The target was the large ribosomal subunit protein bL9 from a member of the Patescibacteria group.

Target sequence: MGRKTLGYTYMKVVLLKDVRDMGRAGSVLDVSDGHGLNMLIPRGLAVLATPAAIKRAEGVKQQSDEKRSVEAKLIEERLSALAETRVSILKKANEQGHLYDAVDAKEIAEEAKLPLEAIKLEKPIKELGSFDIPVAYGENFGSITISIEAE

Starting binder, a 67-residue minibinder: GAEARRLFEQLVEAFEEIANGPRTEERFNRFLYLFTQVYMRVEDPELFRQLMETYDKFLEYYFAFLQ

The two are predicted to dock like this:
């Protein structure tokens, strides 16, 4: 069956990536032919929404959503547990309380048993003390308190 | 017309490169560009059917690559 074009029309596409102001990966959208054919498809942001493309994208989106939901639930449980206990990290420090080896997001993630991606640390910590570290994963937001103590 | 068929032949070559060789973003993007060029120009129903069959085969490799 050939394509009939009578002028400017819309086409259905499946997004492959989140596109700001349009939708999330896996969404099926109506877009102008020009936008789809000249921008979205050639740049790998979308594919034409054939039945096969829709089915594949729905499966990938569903698996991704399920994985994110499970990970988010696990992180929520860990944050609740960490609120009842303290995470302590022992480090060598000088007499002024400055660390010889800074604590980075990787070390915090390992000690708190959280994914590295969830730790929102802008700069490594270079001193002893108690610190509130921002945590964000999916829709879970919060902070954890860690104590960096002298060996 | 003739231009659409010529572009379709290039599209088939691009697909074969993906199927038989290293799968790279550049090769996938070239296929997608050629697809849009044929899609815009095709008027022959049989060529359109062939285009969409090739596209659906391409999607199998593309979605596997994107995972």
């Amino acid at each position: 069956m050939g394509r009939k074009t009578l002028g400017y029309t819309y086409m259905k596409v499946v997004l492959l990536k989140d596109v700001r102001d349009m939708g999330r990966a896996g969404s099926v959208l109506d877009v102008s032919d020009g936008h789809g054919l000249n921008m979205l498809i050639p740049r790998g942001l979308a594919v034409l929404a054939t039945p096969a493309a829709i089915k594949r994208a729905e499966g990938v989106k569903q698996q991704s959503d399920e994985k994110r939901s499970v990970e988010a639930k696990l992180i929520e449980e860990r944050l609740s547990a960490l609120a009842e206990t303290r995470v302590s990290i022992l480090k060598k420090a000088n007499e002024q309380g400055h660390l010889y080896d800074a604590v980075d997001a990787k070390e915090i993630a390992e000690e708190a048993k959280l994914p590295l991606e969830a730790i929102k640390l802008e700069k490594p910590i270079k001193e002893l003390g108690s610190f509130d570290i921002p945590v964000a994963y999916g829709e879970n937001f919060g902070s954890i308190t860690i104590s960096i103590e002298a060996e | 017309g003739a231009e659409a068929r010529r572009l379709f032949e290039q599209l088939v070559e691009a697909f074969e490169e993906i199927a038989n060789g290293p799968r790279t973003e550049e090769r996938f993007n070239r296929f997608l560009y050629l697809f849009t060029q044929v899609y815009m120009r095709v008027e022959d129903p049989e060529l359109f059917r062939q285009l969409m069959e090739t596209y659906d085969k391409f999607l199998e490799y593309y979605f596997a690559f994107l995972q």

Every structure and every verdict below came from computation; nobody measured binding, so "likely to bind" always means likely in the model's estimate.

## Candidate 1: L66→W

The starting design was the first incumbent. Its L66, near the end of helix 3, made a nonpolar contact with the target's L16. The replacement put a much larger aromatic ring there.

This candidate was less likely to bind, by the model, so the starting design remained the incumbent. W66 had no steady contact with the target, and the backbone H-bond from the binder's Y39 to the target's R3 was also gone. Tryptophan's bulk probably fitted poorly where leucine had met L16.

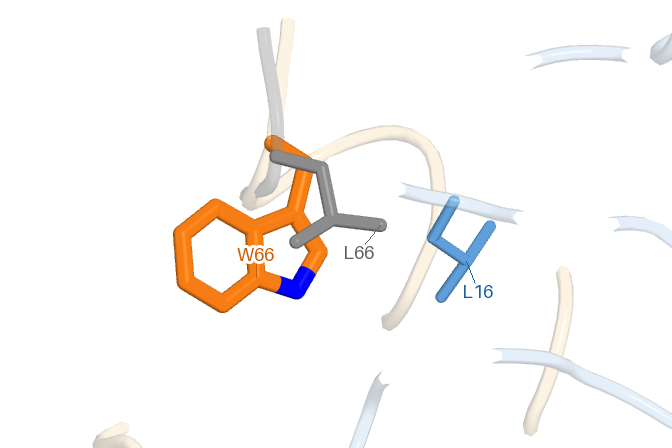
Close-up of L66→W near the target's L16, with the old side chain in gray, the new one in orange and target residues in blue. The close-ups each come from a single predicted structure, whose polar contacts are dashed; the discussion ignores those that don't recur across predictions.

## Candidate 2: Y55→H

Y55, in the middle of helix 3, lay against the target's L48 and T50, and its side chain made an H-bond to the backbone of L48. Histidine is smaller, though still aromatic and polar.

The model rated this candidate more likely to bind, and it became the incumbent. H55 kept its contact with L48 but lost the H-bond, while the neighboring D56 and L59 now touched the target's A52. Y39 lost its backbone H-bond to R3. With contacts both gained and lost, the model did not show clearly where the improvement came from.

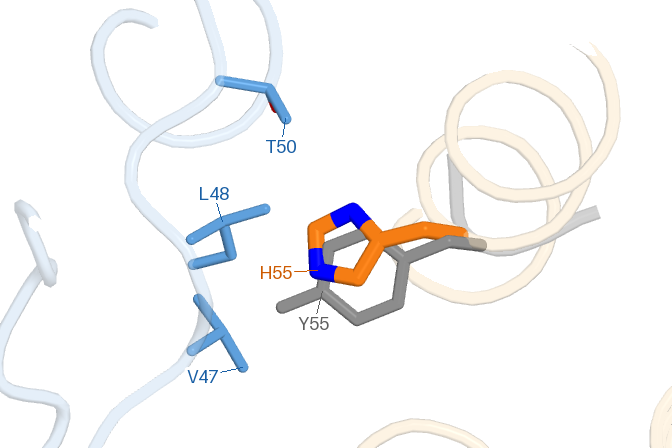
Close-up of Y55→H with the target's V47, L48 and T50.

## Candidate 3: R5→E

R5, on helix 1, had no steady contact with the target. The replacement reversed its charge from positive to negative.

By the model, this candidate was about as likely to bind as the incumbent, which stayed in place. E5 did not reach the target either. A surface residue this far from the interface probably had little influence on binding, whatever its charge.

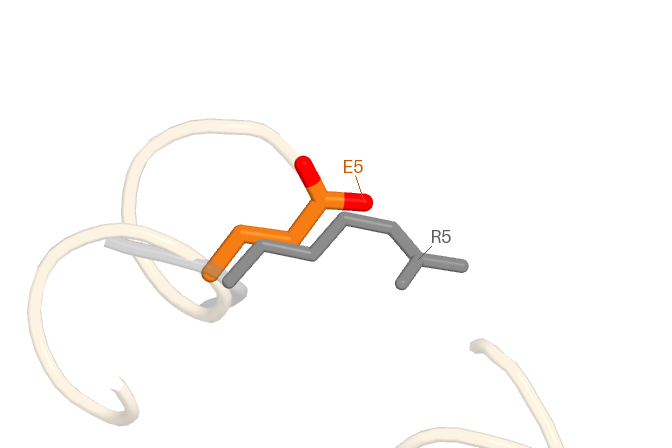
Close-up of R5→E, where no target residue is close enough to be drawn.

## Candidate 4: E60→N

E60, on helix 3, came only marginally within reach of the target's R56. Asparagine removed the negative charge but kept a polar side chain.

The likelihood of binding was essentially unchanged, by the model, and the incumbent was kept. N60 formed an H-bond to R56. A neutral polar group could evidently sit beside this arginine, and the new bond may have made up for the lost charge attraction.

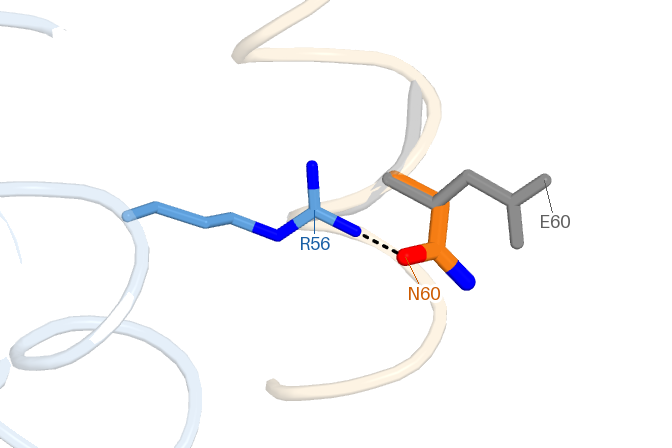
Close-up of E60→N beside the target's R56.

## Candidate 5: M40→K

M40, late in helix 2, lay against the target's L37, and its backbone made an H-bond to the target's K4. The replacement exchanged a flexible nonpolar side chain for a flexible charged one.

The model saw no real difference in how likely this candidate was to bind, so the incumbent stood. K40 still touched L37 and added an H-bond to N38, while the binder's F48 gained contact with the target's M1. Lysine's long carbon chain probably preserved the nonpolar contact while its charged end found a polar partner.

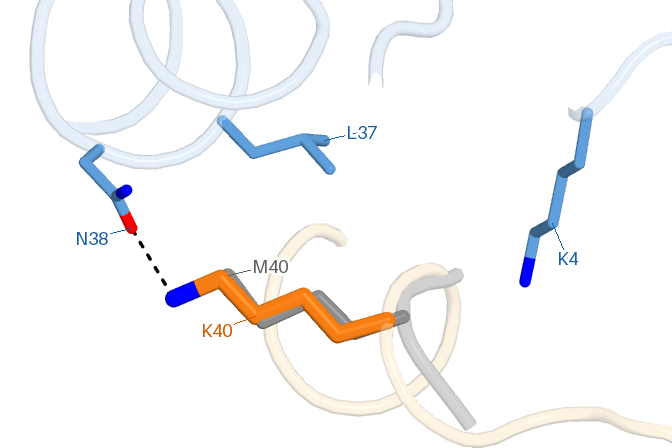
Close-up of M40→K with the target's K4, L37 and N38.

## Candidate 6: F48→E

F48, near the start of helix 3, made only a slight contact with the target's R3 in the incumbent. Glutamate replaced its aromatic ring with a negative charge.

This candidate came out level with the incumbent in its likelihood of binding, by the model, and was not carried forward. E48 had no steady contact with the target, not even with the positively charged R3. So little contact was at stake that losing the ring probably cost little.

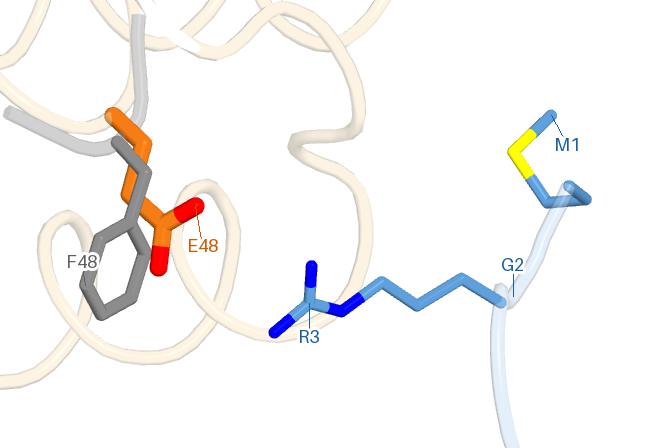
Close-up of F48→E with the target's M1, G2 and R3.

## Candidate 7: P45→L

P45, at the beginning of helix 3, had no steady contact with the target. Leucine offered a longer, more flexible nonpolar side chain.

Again the model found binding about equally likely, and the incumbent was retained. L45 did reach the target's M1, a reasonable pairing of two nonpolar side chains. One added contact at this edge was apparently not enough to change the prediction.

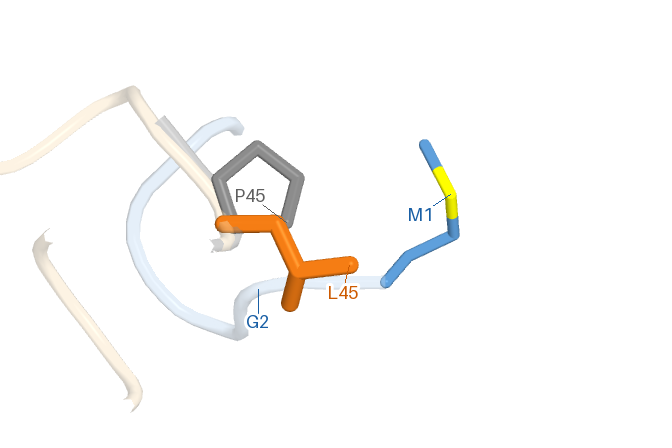
Close-up of P45→L with the target's M1 and G2.

## Candidate 8: Y39→E

Y39, on helix 2, sat among the target's M11, L37 and L48. Glutamate took away the aromatic ring and introduced a negative charge close to R3.

This candidate was less likely to bind, by the model, and the incumbent held. E39 formed a salt bridge with R3 and still touched L37, but contact with M11 and L48 was gone. The likely reason is that the salt bridge did not repay the cost of placing a charge beside nonpolar residues.

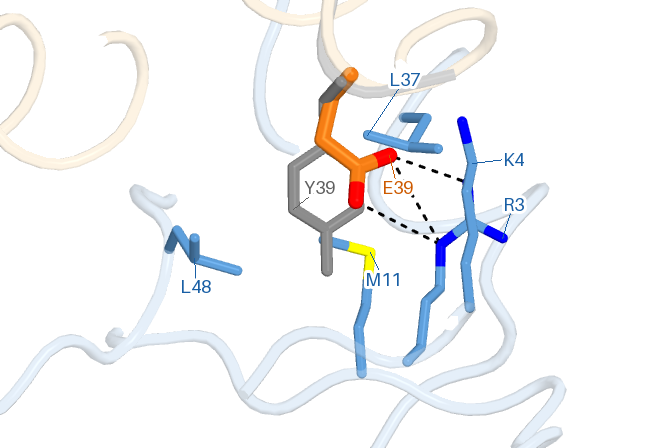
Close-up of Y39→E with the target's R3, K4, M11, L37 and L48.

## Candidate 9: N29→L

N29, early in helix 2, made a faint contact with the target's P42. The replacement turned a polar side chain into a nonpolar one.

The model judged this candidate more likely to bind, and it became the new incumbent, carrying both H55 and L29. L29 lay against R43. Although arginine is charged, much of its side chain is a carbon chain, and leucine could plausibly cover that part better than asparagine.

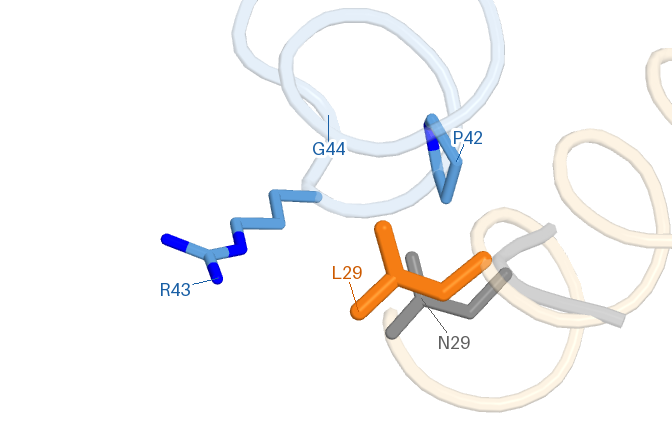
Close-up of N29→L with the target's P42, R43 and G44.

## Candidate 10: Y39→T

In the new incumbent, Y39 touched the target's R3, L37 and L48 and made an H-bond to R3. Threonine is much smaller and has no ring, but it is neutral, unlike the glutamate tried here earlier.

The candidate was about as likely to bind as the incumbent, by the model, and the incumbent did not change. T39 kept only its contact with L37. Since the prediction survived the loss of the ring, the earlier trouble with glutamate probably owed more to its charge than to the missing aromatic contact.

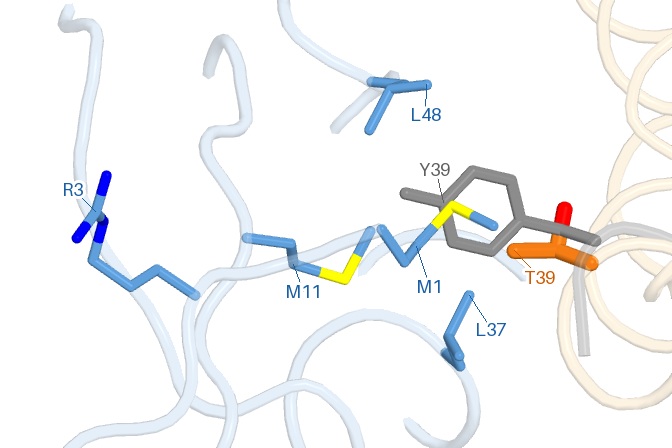
Close-up of Y39→T with the target's M1, R3, M11, L37 and L48.

## Candidate 11: P45→Y

P45 now touched the target's M1. Leucine had already been tried here; tyrosine was a far bulkier replacement, with a rigid ring.

This candidate was much less likely to bind, by the model, and the incumbent stayed. Y45 reached R3 and L48, but the whole binder shifted on the target. L29 lost R43, and T36 lost I41 and P42, while L32 gained P42, E53 gained P51, and the side chain of Y62 made an H-bond to the backbone of I41. The large ring probably could not be accommodated without disturbing the original arrangement.

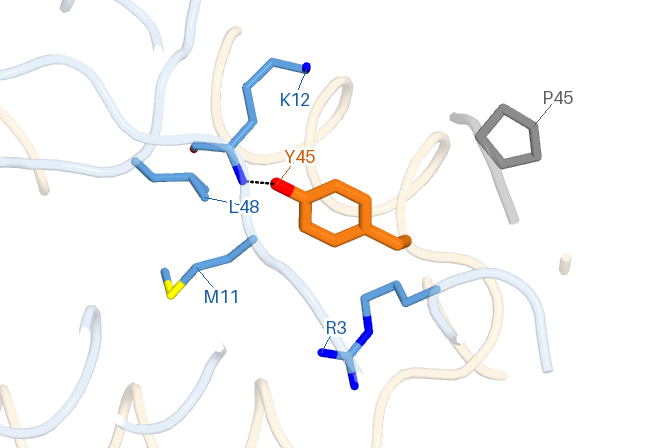
Close-up of P45→Y with the target's R3, M11, K12 and L48, the old binder laid onto the new pose.

## Candidate 12: H55→Y

H55 touched the target's L48 and T50. This replacement restored the starting design's tyrosine, now in the presence of L29.

The model gave it about the same likelihood of binding, and the incumbent, with H55, was kept. Y55 regained the side-chain H-bond to the backbone of L48 and still touched L48 and T50. In exchange, L29 lost R43, and D56 and L59 lost A52. Histidine's earlier advantage therefore did not show in this background, and the contacts do not say why.

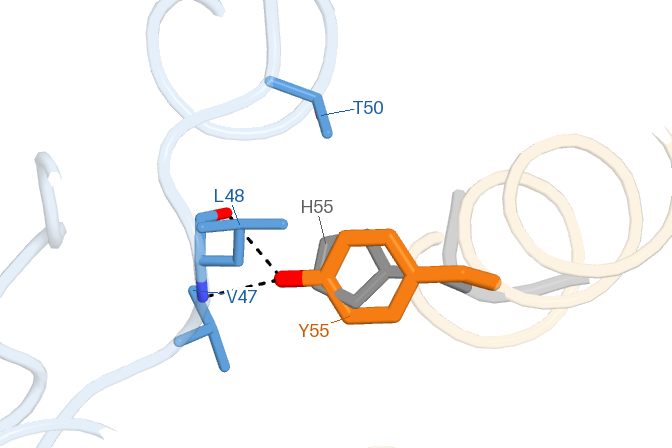
Close-up of H55→Y with the target's V47, L48 and T50.

## Candidate 13: T36→S

T36, on helix 2, touched the target's L37, I41 and P42. Serine kept the hydroxyl group but lacked threonine's methyl group.

Binding was neither clearly more nor clearly less likely, by the model, and the incumbent remained. S36 kept L37 and made a side-chain H-bond to its backbone, but no longer touched I41 or P42. The new H-bond may have offset the lost nonpolar contact.

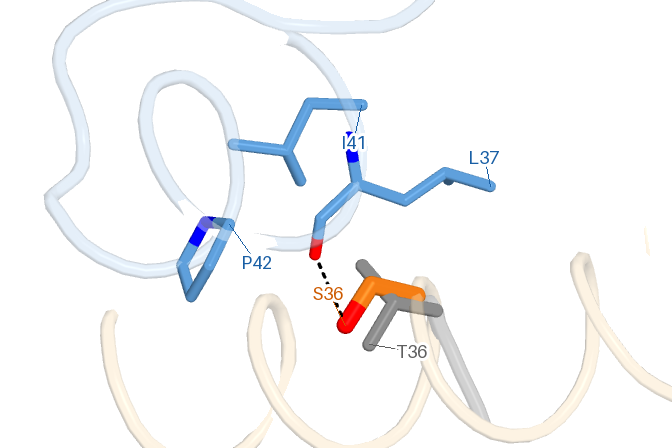
Close-up of T36→S with the target's L37, I41 and P42.

## Candidate 14: F63→R

F63, toward the end of helix 3, lay against the target's L16, R56 and V60. Arginine replaced its nonpolar ring with a long, positively charged side chain.

This candidate was much less likely to bind, by the model, so the incumbent stood. The model could not place the binder on the target with confidence, which leaves no reliable new contacts to describe. A positive charge beside L16 and V60, and close to the like-charged R56, was probably poorly suited to this site.

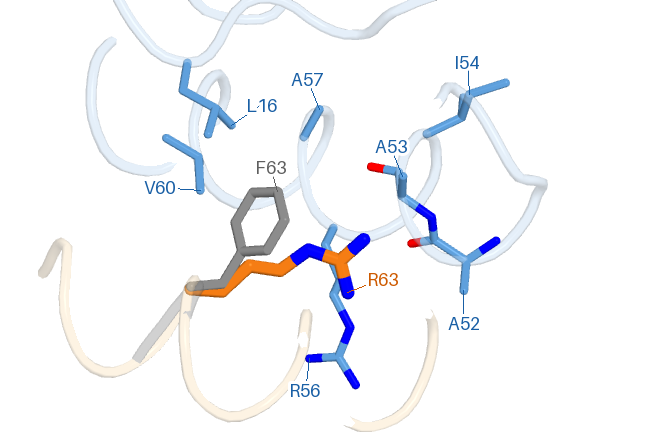
Close-up of F63→R with the target's L16, A52, A53, I54, R56, A57 and V60, the variant laid onto the earlier design's pose.

## Candidate 15: L32→W

L32, on helix 2, made a nonpolar contact with the target's I41. Tryptophan extended that nonpolar surface considerably.

The candidate matched the incumbent in likelihood of binding, by the model, and did not displace it. W32 touched both I41 and V47. Elsewhere, the side chains of H55 and Y62 made H-bonds to the backbones of L48 and G44, L59 touched R56, and H55 lost T50. The larger ring evidently fitted, but its extra contact brought no predicted gain.

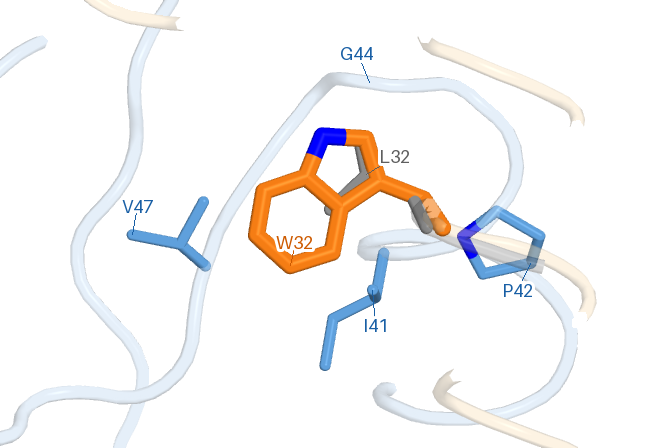
Close-up of L32→W with the target's I41, P42, G44 and V47.

## Candidate 16: L59→F

L59, on helix 3, touched the target's V47, A52 and A53. Phenylalanine was a larger nonpolar replacement.

The model again called binding about equally likely, leaving the incumbent in place. F59 kept V47 and A53, added L16 and R56, and lost A52. E60 formed a salt bridge with R56, and the side chains of H55 and Y62 made H-bonds to the backbones of L48 and G44. Against that, H55 lost T50, Y62 lost V47 and F63 lost L16. These exchanges may simply have balanced out.

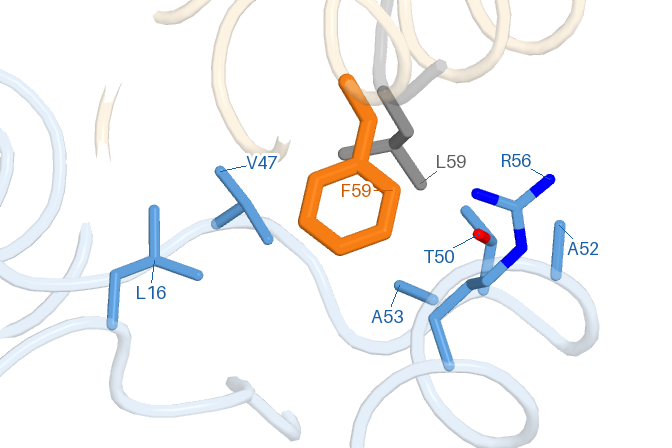
Close-up of L59→F with the target's L16, V47, T50, A52, A53 and R56.

## Candidate 17: F63→K

F63 still lay against the target's L16, R56 and V60. Lysine, like the arginine tried earlier, brought a positive charge, but on a differently shaped side chain.

This candidate was much less likely to bind, by the model, and the incumbent was unchanged. Once more, the binder had no reliably predicted placement. Because both basic residues fared badly, a positive charge in this nonpolar setting near R56 is the likeliest common cause.

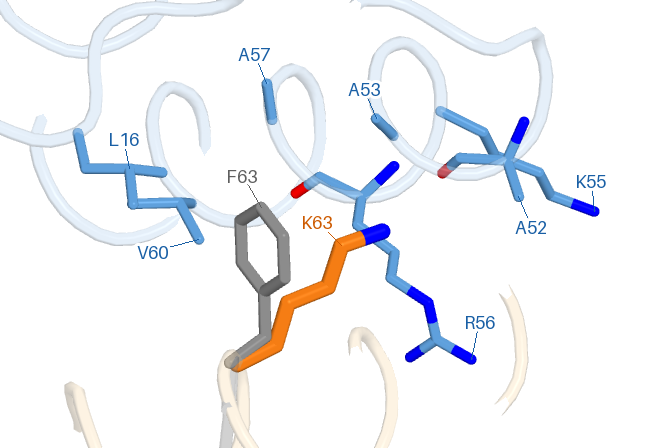
Close-up of F63→K with the target's L16, A52, A53, K55, R56, A57 and V60, the variant laid onto the earlier design's pose.

## The final design

The best design carried Y55→H and N29→L. It was much more likely to bind than the starting design, by the model, and its interface was predicted with confidence.

Final binder sequence: GAEARRLFEQLVEAFEEIANGPRTEERFLRFLYLFTQVYMRVEDPELFRQLMETHDKFLEYYFAFLQ

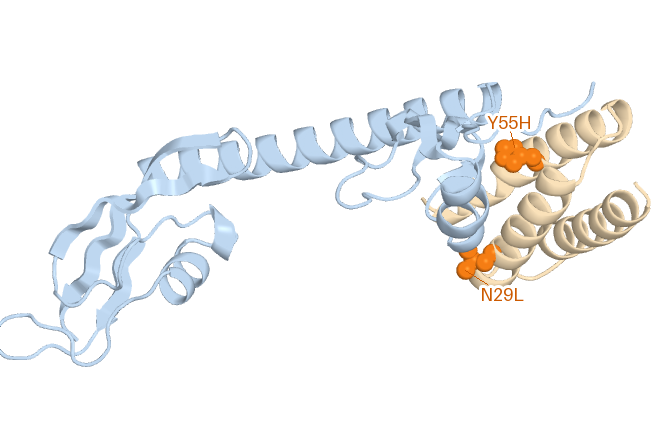
The whole final complex, with the target in pale blue, the binder in pale orange and the side chains that differ from the start as orange spheres.

## What this target wants from a binder

The predictions favor a largely nonpolar face built from helices 2 and 3 of the binder. The clearest requirement was at position 63, beside the target's L16, R56 and V60: keep phenylalanine and avoid lysine or arginine. At 66, leucine suited L16 better than tryptophan. Larger was not always worse, since 32 accepted tryptophan and 59 accepted phenylalanine, but neither improved the prediction.

At 39, near R3, L37 and L48, tyrosine or threonine was acceptable and glutamate was not, so a neutral side chain is the safer choice. At 45, proline or leucine served, while tyrosine displaced the binder. At 29, leucine was favored over asparagine, possibly through R43, though candidate 12 lost that contact without a predicted penalty. At 55, histidine helped at first, yet tyrosine did equally well once L29 was present, so either is reasonable.

Positions 5, 36, 40, 48 and 60 tolerated the single replacements tried, which makes them possible places to adjust other properties. F35, M52, D56 and Y62 also touched the target in the final model, but none was replaced, so their importance remains untested.